Scientist: The surface this binder covers is mostly a stretch of beta strands on an ABM domain-containing protein from Methylobacteriaceae.

The target is: MKHLTVIECPIVFPGENEFGASSIDMLPRLGIAGGLESRHIRVLDERIIAVCIWRSSFCAKLFFDTAWHERAASLWGEAYQIRFEAIENASAA

The starting 77-residue minibinder is: SEREELEESADIAFEIIDELELPMPKYSPRNQRRLRRIRRRVERALAAGDLEAMDRIDDEFFVLVVELVDLLRRARQ

Folding the sequences together gives this model.
Amino acid sequence: MKHLTVIECPIVFPGENEFGASSIDMLPRLGIAGGLESRHIRVLDERIIAVCIWRSSFCAKLFFDTAWHERAASLWGEAYQIRFEAIENASAA
Amino acid sequence: SEREELEESADIAFEIIDELELPMPKYSPRNQRRLRRIRRRVERALAAGDLEAMDRIDDEFFVLVVELVDLLRRARQ
Repeated sequence: MKHLTVIECPIVFPGENEFGASSIDMLPRLGIAGGLESRHIRVLDERIIAVCIWRSSFCAKLFFDTAWHERAASLWGEAYQIRFEAIENASAA
Repeated sequence: SEREELEESADIAFEIIDELELPMPKYSPRNQRRLRRIRRRVERALAAGDLEAMDRIDDEFFVLVVELVDLLRRARQ
């Protein structure tokens, strides 16, 4: 069952924090994050909205683990949100 | 080019719409209609070569995507 995650976060450029991390660096990357099938990013109202489609919920949960959330909180504070939704593949029949 | 940007933006929207439409008839026929309307607007912007219209559609669409994902999560609990 495919899985969709929606990430909303502020825009942070490299060099705005002590480790040089950016908002883009936090997002799953195609060809690197296991099970990531597509990633679509839009900047809206000075925030990033990223929609990721995963092969399974397991793959998404492996990426967004406790360490990821600790880094996200360090970078964005409380100003980010992640939503997970399992997509039924009823049309596969 | 502007044509390539327009086509890429439209393809992104179509892919997300395709995924969200799968559950929508079961959980929200009203929101299924909203997705179909967005699809038609994207199709018209693409046919007209209107990148500015596509940008406006994208802004509305990504807000809708957040709303629909929240709806689906609540409906499946």

How do they meet?

Colleague: Binder helices 1 and 3 lie against the strands, where the target mixes hydrophobic I49, V51 and I53 with polar H40 and charged R42, R83 and E85. These structures and all the binding effects, however plausible, are computed, not measured.

Scientist: Does the binder mutation pair L22P/K26F push affinity up or down?

Colleague: Far down, in the prediction. Binder L22 rests on target I87, while K26 grazes target E88. The variant has no reliable bound pose, so its contacts are unknown, but proline may disrupt the helix.

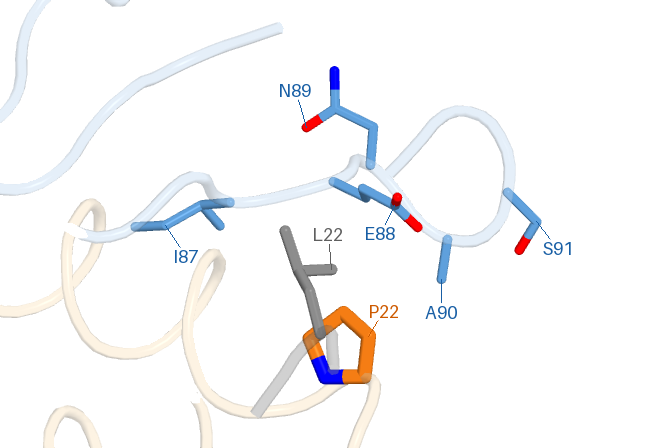
L22P near target I87 and E88, with the old side chain gray, the new one orange and target residues blue. Dashes in these pictures mark polar contacts in a single prediction; the text follows the consensus of the predictions, so the two can differ.

Scientist: With E15N/L22H, does the binder become less sticky?

Colleague: Yes, it is predicted to. Binder E15 hydrogen-bonds to target S38 and H40, and L22 covers target I87. Disturbing either patch could matter, but the variant cannot be placed confidently.

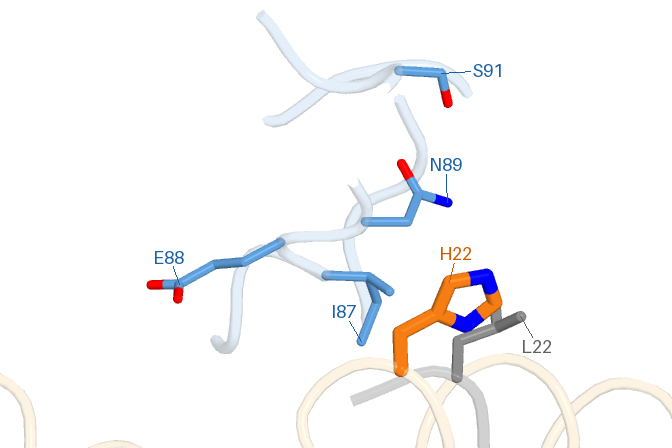
L22H near target I87, E88 and N89.

Scientist: What does E19V do to affinity?

Colleague: It raises predicted affinity and becomes the baseline. Binder E19 forms a salt bridge with target K2, whereas valine sits against target I87. A small hydrophobic contact seems more useful here than the charge pair.

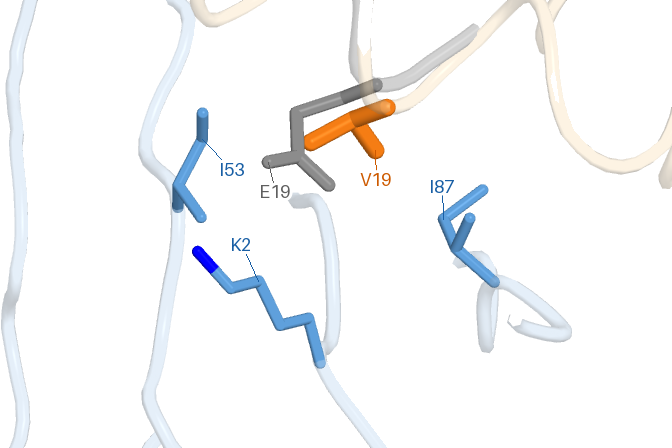
E19V with target K2, I53 and I87.

Scientist: Is F62I/V66Y likely to harm binding?

Colleague: Yes, the expected harm is large. Binder F62 spans target H40, R42, I49 and V51, and V66 meets target E8. No dependable pose emerges afterward. Losing the central ring or crowding its neighbor could be responsible.

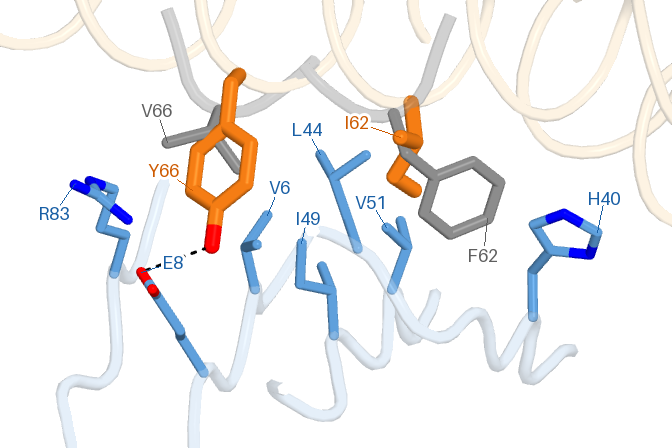
F62I/V66Y with target E8, H40, I49 and V51.

Scientist: Choose a label for V65Y: beneficial, detrimental or neutral.

Colleague: Strongly detrimental, as modelled. Binder V65 only brushes target V6 and V51. Tyrosine may be too large for that gap, though the variant's placement is too uncertain to tell.

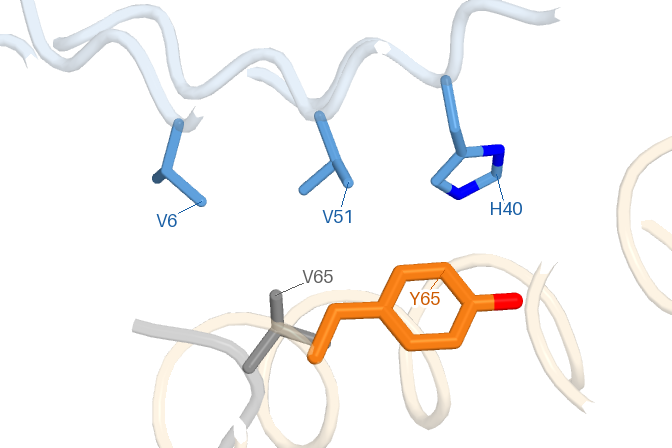
V65Y with target V6, H40 and V51.

Scientist: Which way does R73E move affinity?

Colleague: Neither way, the prediction suggests, so the baseline keeps R73. That arginine touches target R83, bringing like charges together. Glutamate removes the repulsion but hardly reaches target R83, F84 or E85, so the effects may cancel.

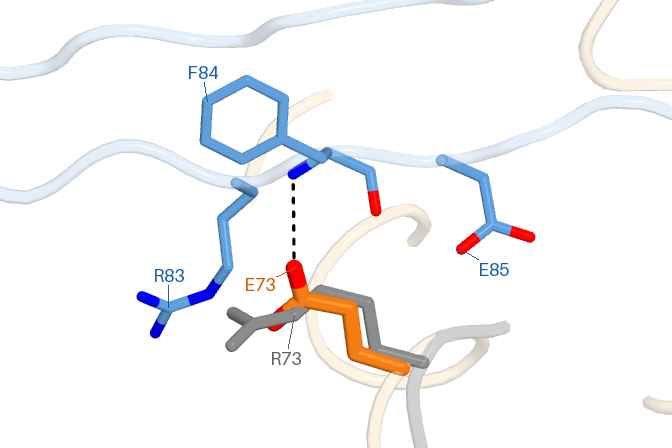
R73E with target R83, F84 and E85.

Scientist: Does L72Y make the binder less sticky?

Colleague: Yes, computed binding weakens. Tyrosine keeps leucine's contact with target E85 and adds target I87. However, binder R76 loses its packing against target E85 and its hydrogen bond to the target's A86 backbone. The ring may displace a useful neighbor.

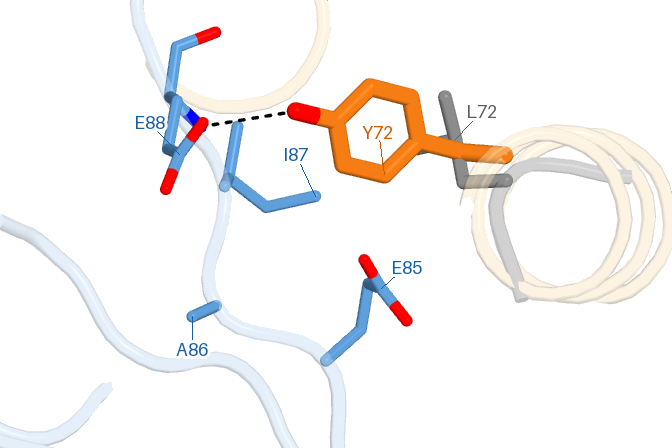
L72Y with target E85, A86 and I87.

Scientist: What happens to affinity with L22E/P23A?

Colleague: It is predicted to fall. Binder position 22 leaves target I87 and merely skims N89 and A90, while position 23 remains in marginal contact. A charged side chain probably replaces leucine poorly, though losing proline may also contribute.

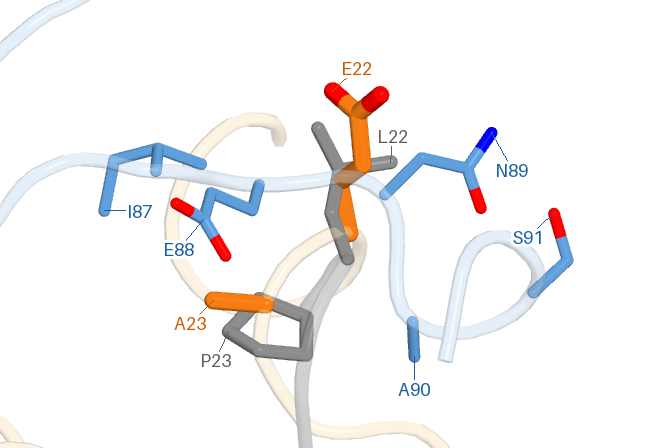
L22E/P23A with target I87, N89 and A90.

Scientist: Would you expect E15V/L22H to be harmful?

Colleague: Yes, predicted binding is much worse. Valine cannot make binder E15's hydrogen bond to target S38 and scarcely reaches target I53. Histidine lies against target E88 and A90 instead of I87. This trial cannot separate the two effects.

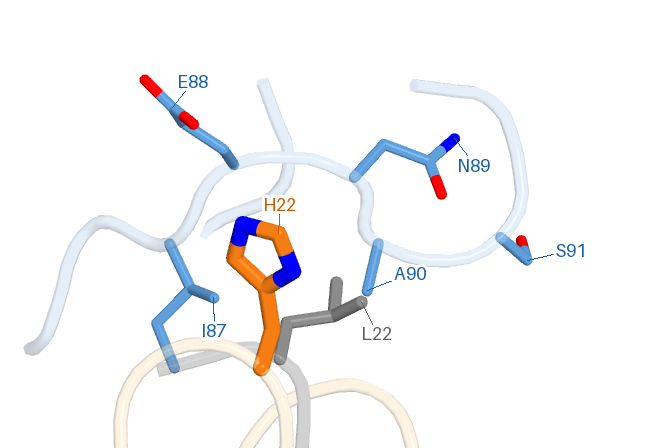
L22H with target I87, E88 and A90.

Scientist: Which label fits S9D/V66I?

Colleague: Beneficial, by prediction, and both join the baseline. Binder I66 keeps valine's contact with target E8 and also reaches I49, plausibly improving hydrophobic packing. Position 9 has no steady target contact before or after. Elsewhere, binder V19 gains target K2 and L4. Neither mutation earns sole credit.

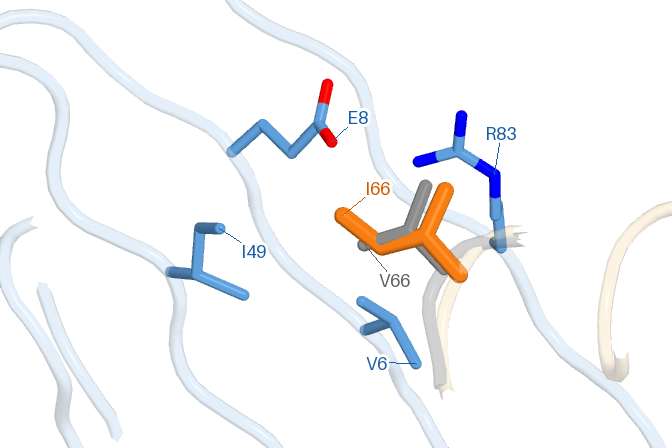
V66I with target V6, E8 and I49.

Scientist: Does D58S/R73Q send affinity up or down?

Colleague: Up, as computed, and both are carried forward. Binder position 58 gives up its salt bridge to target R42 but still touches it. Binder Q73 retains contact with target R83 and E85 and adds a hydrogen bond to the target's F84 backbone. Shedding repulsion while keeping contact may help, although the pair is only judged together.

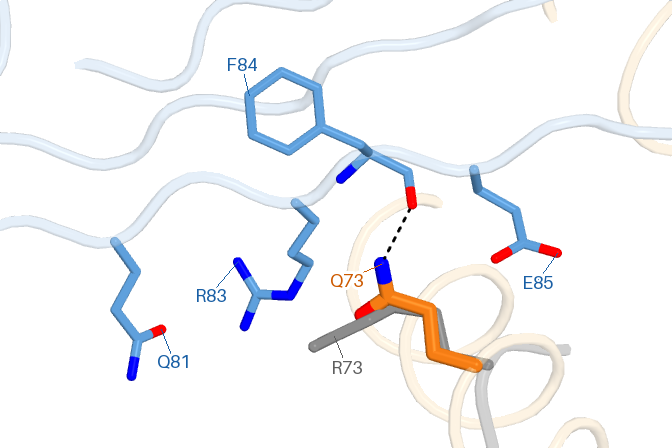
R73Q with target R83, F84 and E85.

Scientist: Is the binder less sticky with P23G?

Colleague: Yes, in the model. Binder P23 now rests on target I87, which glycine only grazes, and binder V19 and L22 lose I87 too. Glycine's flexibility may loosen this whole segment.

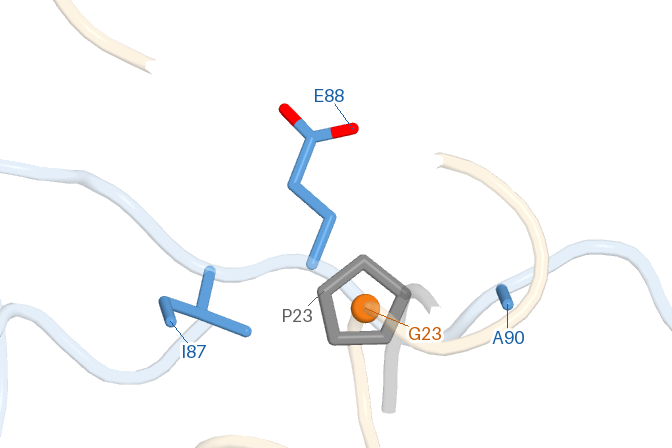
P23G with target I87, E88 and A90.

Scientist: How does I12V/V19F affect affinity?

Colleague: Predicted affinity drops sharply. Binder position 12 still meets target H40, and F19 adds target H3 and I53 to valine's contacts. But binder L22 loses target N89 and a backbone hydrogen bond with target A90, and binder P25 loses A90 as well. Perhaps the bulky ring pries that segment away, though I12V may share responsibility.

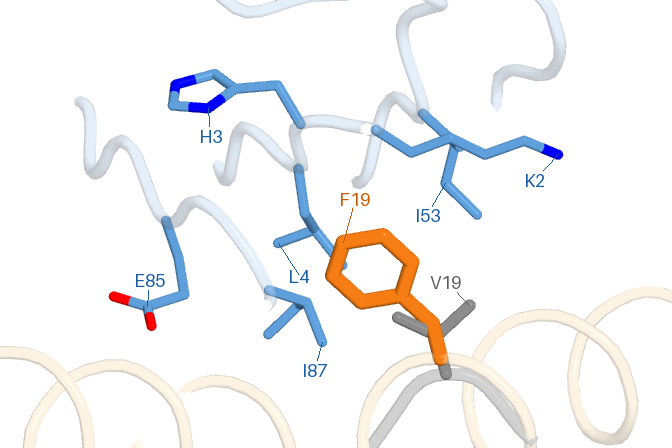
V19F with target H3, I53 and I87.

Scientist: Is I12S likely to hurt binding?

Colleague: No, it is predicted to help, and it enters the baseline. Serine touches target H40 as isoleucine does, and also hydrogen-bonds to it. Binder D9 gains a salt bridge to target R42, while binder V19 trades target K2 and L4 for I53. A small polar residue may let helix 1 settle more favorably.

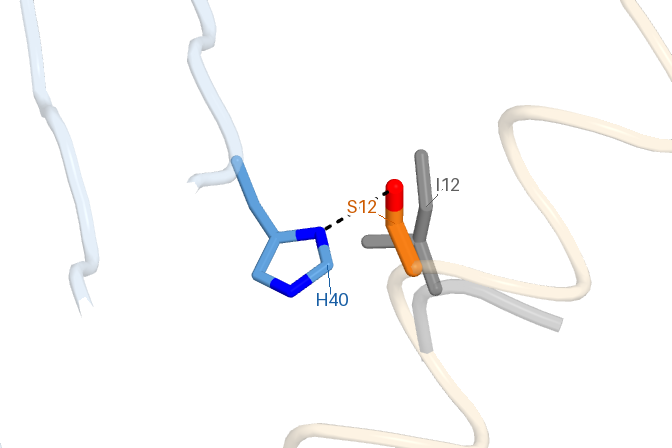
I12S beside target H40.

Scientist: Is E15D/K26R beneficial, detrimental or neutral?

Colleague: Detrimental, as computed. The binder's shorter D15 keeps target H40 but loses I53 and the S38 hydrogen bond. Binder R26 lacks lysine's salt bridge to target E88, and binder D9 loses its bridge to target R42. Preserving charge apparently isn't enough when reach and shape change.

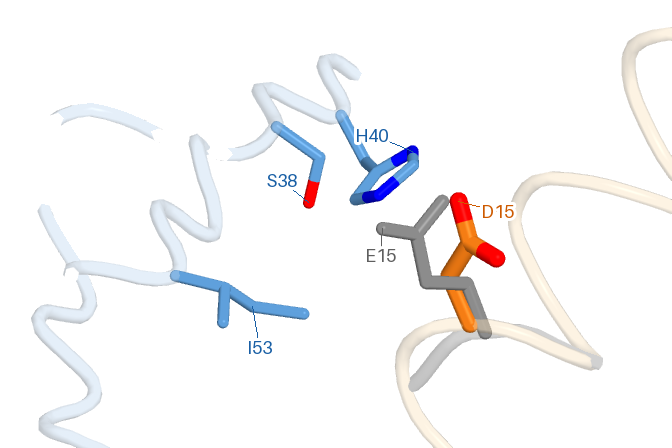
E15D with target S38, H40 and I53.

Scientist: Does D9S/S58D push affinity up or down?

Colleague: Steeply down, according to the prediction. Binder position 9 loses its salt bridge to target R42, and the restored D58 touches R42 without forming one. Binder K26 also loses its bridge to target E88. At least one of D9 and S58 seems important in this baseline.

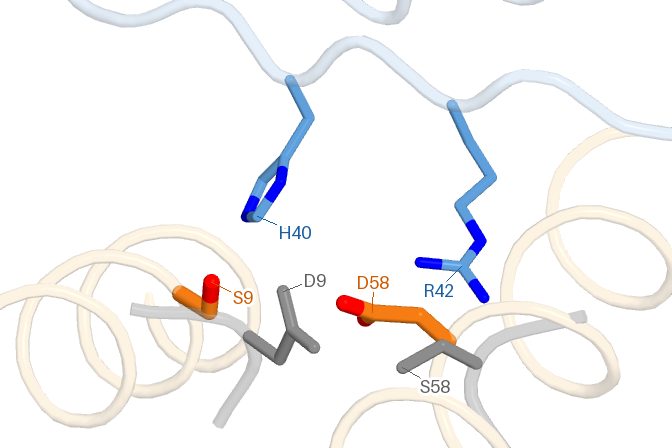
D9S/S58D with target H40 and R42.

Scientist: Which design comes out best overall?

Colleague: The one carrying S9D/I12S/E19V/D58S/V66I/R73Q. It is predicted to bind far better than the start, with a confidently modelled interface.

Its sequence is: SEREELEEDADSAFEIIDVLELPMPKYSPRNQRRLRRIRRRVERALAAGDLEAMDRISDEFFVLVIELVDLLQRARQ

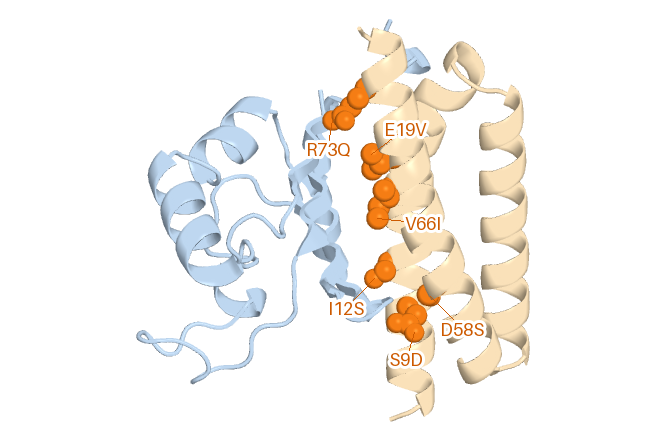
The whole final complex, with the target pale blue, the binder pale orange and changed side chains as orange spheres.

Scientist: So what does this target want from a binder?

Colleague: The predictions favor a hydrophobic center, with the binder's aromatic F62 over target I49 and V51 and branched I66 alongside. Near target I87, they favor compact, nonpolar V19 and L22 on the binder, followed by rigid P23.

Polar partners surround this center. Binder acids D9, D55 and D59 pair with target R42, small S12 hydrogen-bonds to target H40, and the longer E15 reaches target S38. Binder D70 pairs with target R83, neutral Q73 bonds to the target's F84 backbone, and basic K26 and R76 meet target E88 and E85.

The predictions discourage tyrosine at binder positions 65 and 72, and glycine at 23. With less certainty, because those mutations come in pairs, they also argue against a large ring at 19 and against replacing binder E15, L22 or F62.